# Shaping a minibinder against a Planktothrix glycosyltransferase domain

The starting design was a helical minibinder of 94 residues that could not be placed on its target with any confidence. That target was the glycosyltransferase 61 catalytic domain-containing protein of Planktothrix agardhii, possibly represented here by a single domain.

Target sequence: MGRCFNICCYDFRGSVLLVPSPVHWSHLKSSKWGVNFIKNKFLSPSINSNNYSRRIYISRQNANCRKVINESEFLPFLETLGFQTLCLEYLPFQEQVGYFANAEIIIALHGSGLTNLVFCRPNTKVIEFLFPEWETSYYWQLCNIVGCEYYCCVGEPIDDEGLNFIPIFDNIKIKSYTIIELLKIAKVIN

Starting binder: GLSDDEAANEALNMMVQALVEMPQSPEYKENYDKDEDEEDKELGKAFLKFLKKKYKKNLDEDTLEGKVLKKLKKIDEDDDDAFESILKAVEDVI

Modelled complex:
């Protein structure tokens, strides 16, 4: 029951994921205790929401591999919607917590920085970009525990070689219209 | 020996990983249908058992995980205040 399980993904033109019912996780009161325990340990009471954007995009621009290579195609659009682009490795831990605790929507490539989702408020919207052949439900499960609205899509490998997904293929592309579709489904835009 | 930020990140990762994985454990499933009034005590004991099992292979006392496990091993699994005892053990290491 609680192990990693398949996410319902629609692969239409860059696919949209509808999150399965949260019945398995969001109704478990012990999971809410665990979230509160972690928040009590790590949240600072002096969060200043004026310093934290409510819309964040988590970039791995400075990573050596496993990144979205076509961010320049969609970041300007996201910025017109009020998204701030963040590279978590440049932020002190407490700033990362502050951003996640104050966000209303988070767009991010799969990665360990999403451990910070535990600090999100219930009903925070989360869009995760997944790597092909490495579609894990880990952060979907964390979102269900926290009470976030989870959405994802699978990125496209670099396609010219047609073989195994190898280090130069660990990078992915995300089509801008997939991001637009996810934002419409999440009710962030019309 | 890590910076305060690095230690906080590692502790967070340990706790969140346990939080995500615990619902799949026998300890959690055993307590799944318990009354809400008993929930904190029994879930604390289940969480402690899960943490000890998850980290039982980490015996390197120089790592955060090893130091936390060493303190967790001293906590009685029947402790009705297991949550507070776990919090204190983690705080003492961080």
């Amino acid at each position: 029951m609680g192990r990693c399980f398949n996410i319902c993904c629609y692969d239409f033109r860059g696919s949209v994921l509808l999150v399965p019912s949260p019945v398995h996780w969001s109704h478990l009161k012990s999971s809410k205790w665990g979230v509160n325990f972690i928040k009590n340990k790590f949240l600072s009471p002096s969060i200043n929401s004026n310093n934290y954007s409510r819309r964040i995009y988590i970039s791995r621009q400075n990573a050596n591999c496993r990144k979205v290579i076509n961010e320049s195609e969609f970041l300007p659009f996201l910025e017109t919607l009020g998204f701030q682009t963040l590279c978590l490795e440049y932020l002190p831990f407490q700033e990362q917590v502050g951003y996640f605790a104050n966000a209303e929507i988070i767009i991010a490539l799969h990665g360990s920085g999403l451990t910070n989702l535990v600090f999100c408020r219930p009903n925070t919207k989360v869009i995760e970009f997944l790597f092909p052949e490495w579609e894990t439900s880990y952060y979907w499960q964390l979102c269900n525990i926290v009470g976030c609205e989870y959405y994802c899509c699978v990125g496209e490998p670099i396609d010219d070689e047609g073989l195994n997904f190898i280090p130069i293929f660990d990078n992915i592309k995300i089509k801008s219209y997939t991001i637009i579709e996810l934002l419409k489904i999440a009710k962030v835009i019309n | 020996g890590l910076s305060d930020d690095e230690a906080a990140n590692e502790a967070l990762n340990m706790m969140v990983q346990a939080l995500v994985e615990m619902p799949q454990s026998p300890e959690y499933k055993e307590n799944y249908d318990k009354d809400e009034d008993e929930e904190d005590k029994e879930l604390g004991k289940a969480f402690l058992k899960f943490l000890k099992k998850k980290y039982k292979k980490n015996l390197d006392e120089d790592t955060l995980e090893g130091k936390v496990l060493k303190k967790l091993k001293k906590i009685d699994e029947d402790d009705d205040d297991a949550f507070e005892s776990i919090l204190k053990a983690v705080e003492d290491v961080i």

All structures and binding effects described here were computed, not measured in a laboratory. Each candidate was made from the current lead, the best design at that point, and compared with it.

## 1. L19G/Q24L

The model said that L19G/Q24L weakened the interface. Both substitutions lay in binder helix 1, but neither design had a reliable pose, so contacts could not explain the result. Glycine may have destabilized the helix. The starting design remained the lead.

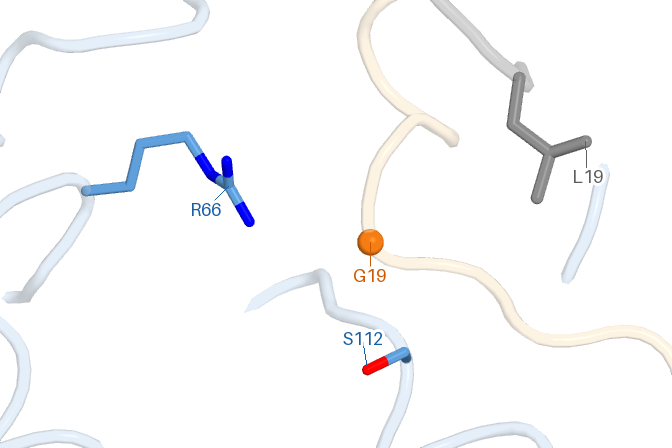
L19G with the old binder laid onto the new pose, showing the old side chain in gray, the new one in orange, and target R66 and S112 in blue. Only one of the repeated predictions is pictured each time, with dashes for its possible hydrogen bonds; the description keeps to bonds found in a majority of the models.

## 2. N13Q/K34E

In the prediction, N13Q/K34E seemed to bind far more strongly than the current lead. A defined pose emerged, with Q13 in binder helix 1 resting against target T115 and E34, in a binder loop, grazing target K29. Glutamine's extra reach may have helped, as may replacing a positive charge with a negative one near a lysine. Their effects could not be separated, and both were carried forward.

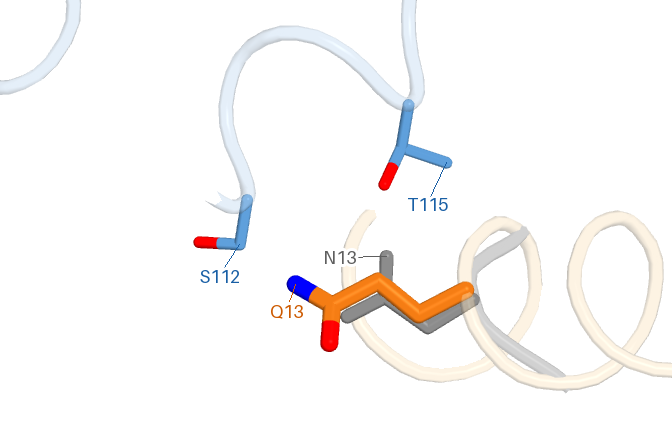
N13Q with target S112 and T115.

## 3. M15L/E38I

M15L/E38I was predicted to gain affinity. In binder helix 1, M15 had packed against target I38, whereas L15 only brushed target I38 and F42. Binder loop position 38 made no lasting contact before or after. The backbone of binder L19 gained a hydrogen bond to target S31, so the benefit may have been indirect, through a better-seated helix. This candidate became the lead.

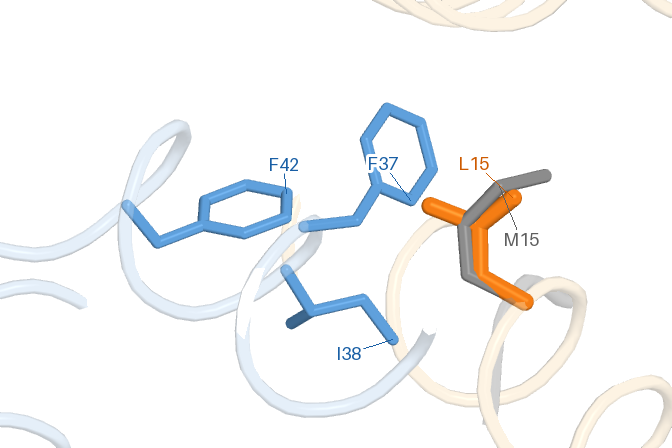
M15L with target F37, I38 and F42.

## 4. D5E/M22L

According to the model, D5E/M22L weakened the interface, and it was dropped. In binder helix 1, E5 reproduced the packing of D5 against target P92 and F93 and its hydrogen bond to the F93 backbone. Further along, L22 lost the faint contact of M22 with target S30. These small differences did not clearly explain the loss.

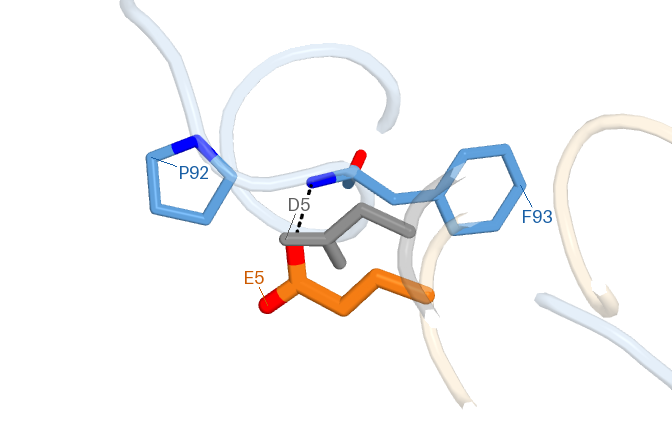
D5E with target P92 and F93.

## 5. V16I/L19M/E34K

V16I/L19M/E34K appeared in the model to bind far less strongly than the current lead. In binder helix 1, I16 kept target V118 and L142 but traded T115 for I38. Binder M19 still lay against target G34, V35 and I38, but lost the backbone hydrogen bond to S31. In the binder loop, E34 had packed against and hydrogen-bonded to target H27, while K34 found no steady partner. Any of these losses could have mattered, and nothing was kept.

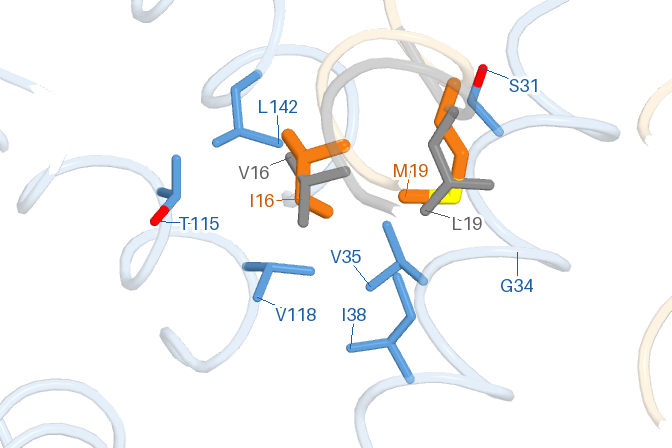
V16I and L19M with target S31, G34, V35, I38, T115, V118 and L142.

## 6. D5N/I86V

D5N/I86V was expected to lose affinity and was set aside. Binder N5 only skimmed target P92 and F93 and lost the hydrogen bond to the F93 backbone, perhaps because a neutral amide is a weaker acceptor than a carboxylate. Position 86 in binder helix 5 had no steady contact in either form. Elsewhere, binder Q13 left target T115, and binder E91 settled against target K41.

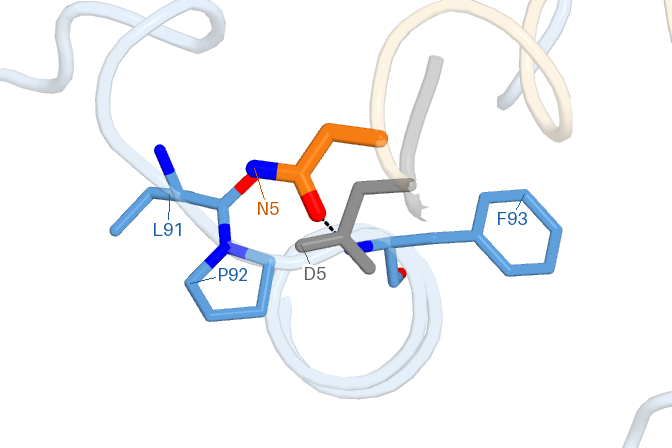
D5N with target L91, P92 and F93.

## 7. L19M/F83I

The model indicated that L19M/F83I left the interface about as strong as before. Binder M19 kept target G34 and V35 but lost I38 and the bond to S31. In binder helix 5, I83 met target W33 and F37 as F83 had. New packing by binder L15 and V16 may have offset the losses, which included that of binder V20 against target Q141. The lead was unchanged, but the result suggested that L19M alone had not caused the large drop in candidate 5.

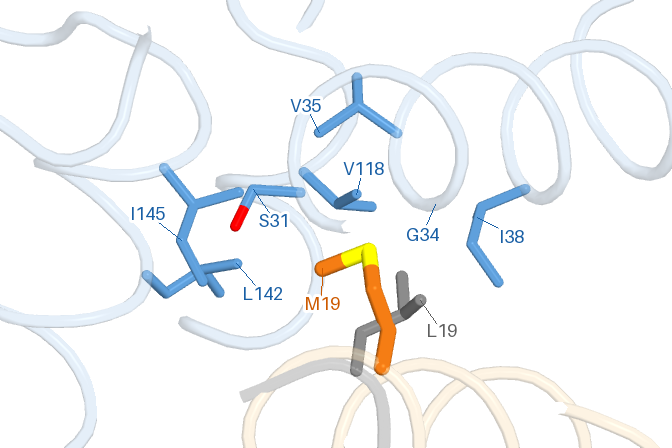
L19M with target S31, G34, V35 and I38 among the residues drawn.

## 8. L12S/V16L/D40L

As modelled, L12S/V16L/D40L seemed to bind far less strongly than the current lead, and it was discarded. The binder no longer had a dependable pose. In the lead, binder L12 had nestled among target F93, T115, N116, V118 and F119, with binder V16 one turn along against target T115, V118 and L142. D40, in binder helix 3, had touched target W33. A small polar serine plausibly left the largely hydrophobic pocket unfilled, though either new leucine could have contributed.

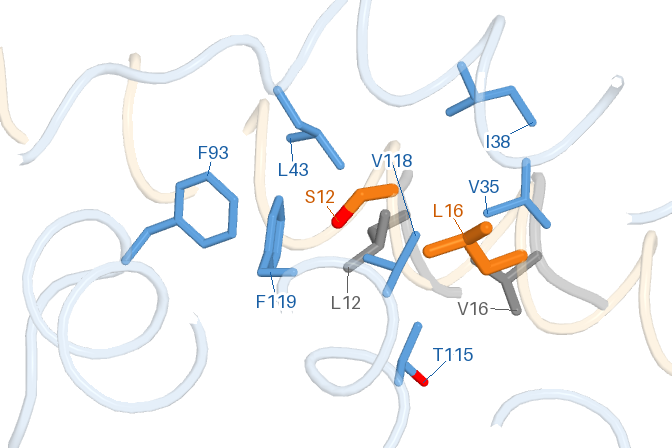
V16L and L12S with target residues including I38, F93, T115, V118 and F119.

## 9. V16T/L87V/E91Y

V16T/L87V/E91Y was predicted to lose a great deal of affinity. Binder T16 gained a hydrogen bond to target Y138 but lost L142. In binder helix 5, the shorter V87 no longer reached target F37, and Y91 replaced the salt bridge from E91 to target K41 with a glancing contact. The new hydrogen bond apparently could not make up for the lost packing and charge pairing, and the lead stood.

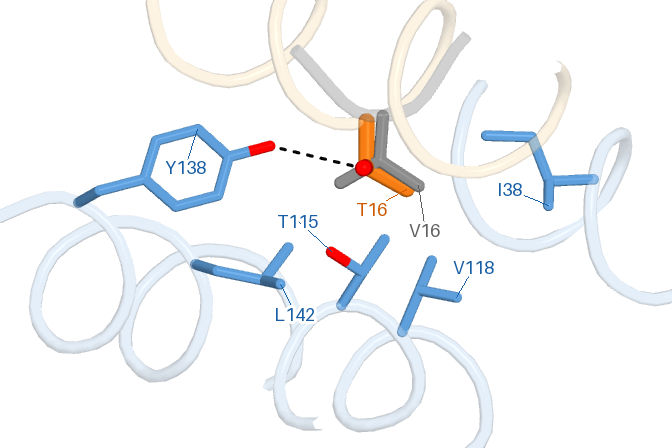
V16T with target I38, T115, V118, Y138 and L142.

## 10. L12Y/F83M

The model said that L12Y/F83M greatly weakened the interface, so neither substitution was kept. Binder Y12 touched target F42 and F93 but gave up T115, N116, V118 and F119, and binder A8 came away from target F93. Binder M83 kept target W33 and F37 and added I38. The tyrosine was therefore the likelier cause, its rigid ring perhaps too bulky for the site that leucine had filled.

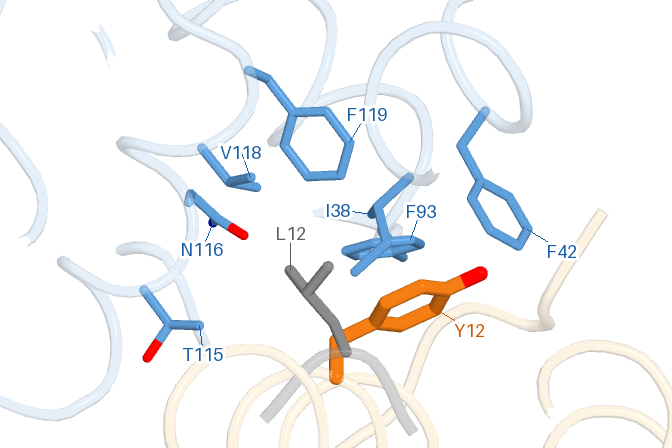
L12Y with target I38, F42, F93, T115, N116, V118 and F119.

## 11. D4E/D40E/L87F

D4E/D40E/L87F seemed, by prediction, to bind more strongly than the current lead. Binder F87 kept target F37 and K41 and also reached F42, suggesting that a larger ring suited this aromatic patch. Binder E40 stayed against target W33, and position 4 in binder helix 1 remained without a steady partner. Binder L15 gained packing with target F42 and binder E84 formed a salt bridge with target K41, although binder L19 lost target S31 and I38. All three substitutions were carried forward.

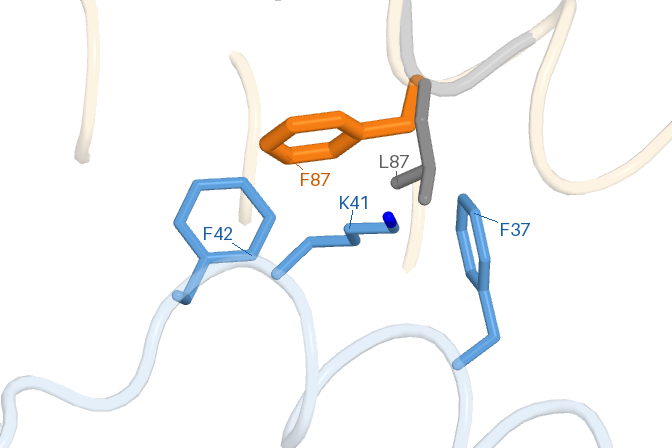
L87F with target F37, K41 and F42.

## 12. A7L/V20M/E39D

A7L/V20M/E39D was expected to gain affinity and became the lead. In binder helix 1, M20 met the same target residues as V20: Y138, Q141, L142 and I145. Neither binder position 7, in that helix, nor loop position 39 made steady contact before or after. Binder L19 regained target I38, and Y28 in binder helix 2 met target H27. Flexible methionine may have fitted its patch more closely, but its effect was not isolated.

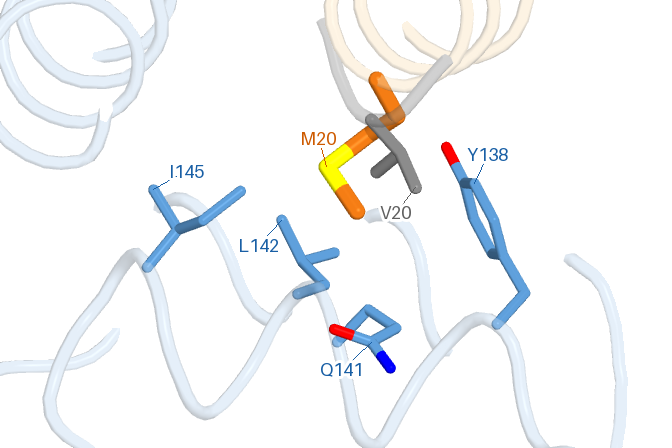
V20M with target Y138, Q141, L142 and I145.

## 13. M20Y/Y28S/F83V

In the model, M20Y/Y28S/F83V sharply weakened the interface, and it was not retained. Binder Y20 hydrogen-bonded to target Q141 but lost the aliphatic L142 and I145. The smaller binder residues S28 and V83 lost target H27 and W33, respectively. The pose shifted, and new contacts with target K29 and W33 from elsewhere on the binder apparently did not compensate.

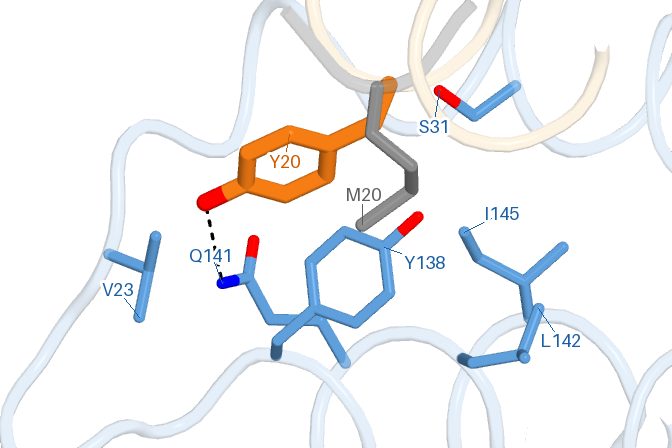
M20Y with target residues including Y138, Q141, L142 and I145.

## 14. L15F/E34D/D37E

L15F/E34D/D37E appeared in the prediction to bind less strongly than the current lead. Binder F15 lost target F42 and only grazed I38. In the binder loop, E34 had rested on target S26, whereas D34 hydrogen-bonded to both S26 and H27. Binder E37 lost the contact of D37 with target K29. The losses may have outweighed the new hydrogen bonds, and the candidate was dropped.

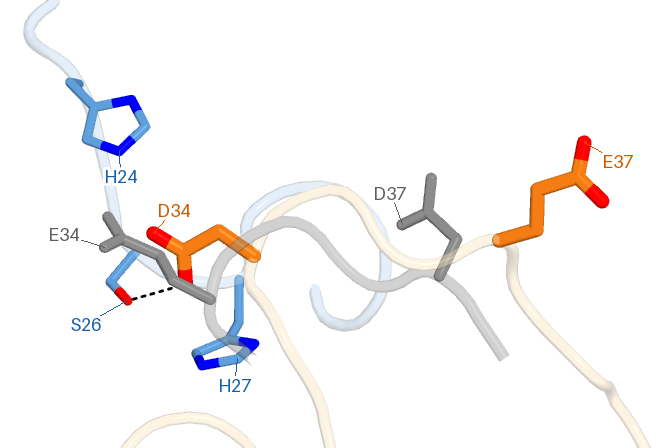
E34D and D37E with target H24, S26 and H27, the old binder laid onto the new pose.

## 15. L12M/V16I

L12M/V16I was predicted to lose much affinity, leaving the lead unchanged. Binder M12 kept most of leucine's partners but lost target V118, while binder I16 exchanged target L142 for V35. Binder L15 and Y28 also lost target F42 and H27, respectively, though the binder loop gained contacts with target K29 and W33. Both substitutions preserved hydrophobicity, so the result suggested that exact shape mattered here.

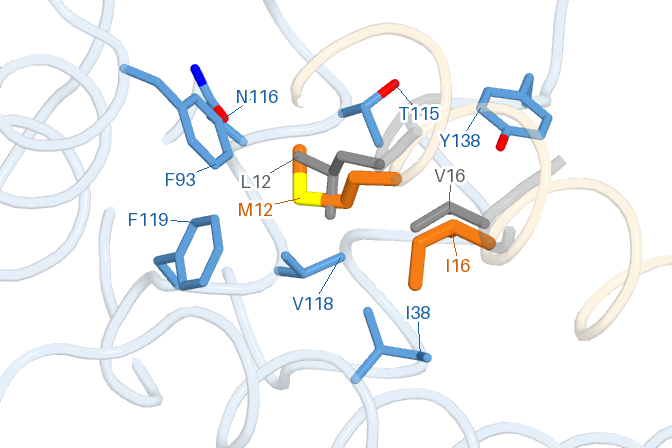
L12M and V16I with target I38, F93, T115, N116, V118, F119 and Y138.

## 16. L15M/F87L

The model indicated that L15M/F87L, which restored two starting residues, weakened the interface. Binder M15 lay against target I38 instead of F42. Binder L87 kept target K41 and F42 and added F37, which F87 no longer touched in the current lead. The contacts gave no clear explanation, but the outcome agreed with the gains in candidates 3 and 11. L15 and F87 stayed.

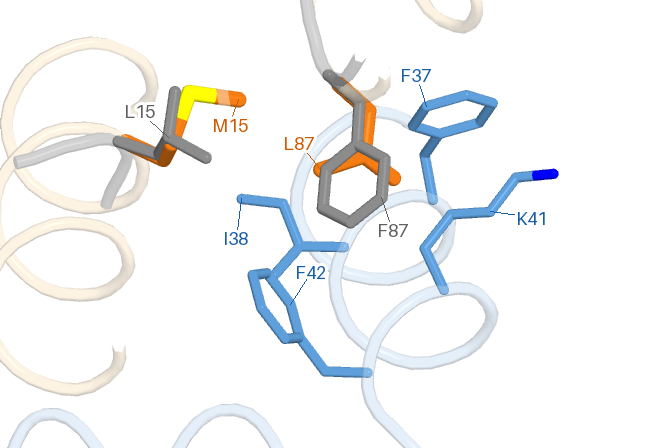
F87L and L15M with target F37, I38, K41 and F42.

## The final design

Candidate 12 was the best overall, carrying D4E/A7L/N13Q/M15L/V20M/K34E/E38I/E39D/D40E/L87F. It had a confidently modelled interface and was predicted to bind far better than the starting design.

Final binder: GLSEDELANEALQMLVQALMEMPQSPEYKENYDEDEDIDEKELGKAFLKFLKKKYKKNLDEDTLEGKVLKKLKKIDEDDDDAFESIFKAVEDVI

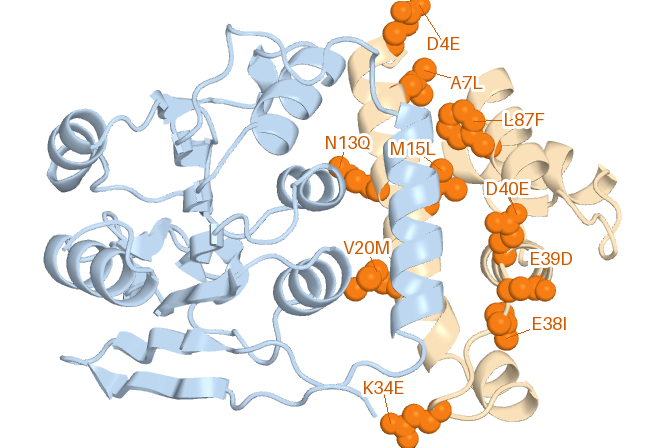
The whole final complex, with the target in pale blue, the binder in pale orange, and side chains that differ from the start as orange spheres.

## What this target wants from a binder

The predictions favored a closely fitting hydrophobic face on binder helix 1. At its center, L12 sat among target F42, F93, T115, N116, V118 and F119, and binder V16 met target I38, T115, V118 and L142. Around them, the preferred binder residues were leucine at 15 against target F42, leucine or methionine at 19 over target G34 and V35, and methionine at 20 against target Y138, Q141, L142 and I145. Binder helix 5 added a second hydrophobic surface, with F83 against target W33 and F37 and F87 against target K41 and F42. Isoleucine appeared tolerable at 83.

At the edges, the predictions favored polar binder residues: D5 bonded to the target F93 backbone, Q13 to target S112 and E40 to target W33, while E84 paired with target K41. An acidic binder loop containing E34, E36 and D37 lay along target S26, H27 and K29.

The clearest thing to avoid was disturbing binder L12 or V16. Every candidate with serine, tyrosine or methionine at 12, or isoleucine, leucine or threonine at 16, fared far worse in the predictions. Candidates that replaced binder D5, shrank position 83 or 87 to valine, or traded hydrophobic packing for a hydrogen bond at 16 or 20 were also disfavored. Because substitutions always came in groups, these preferences for individual positions remained inferences.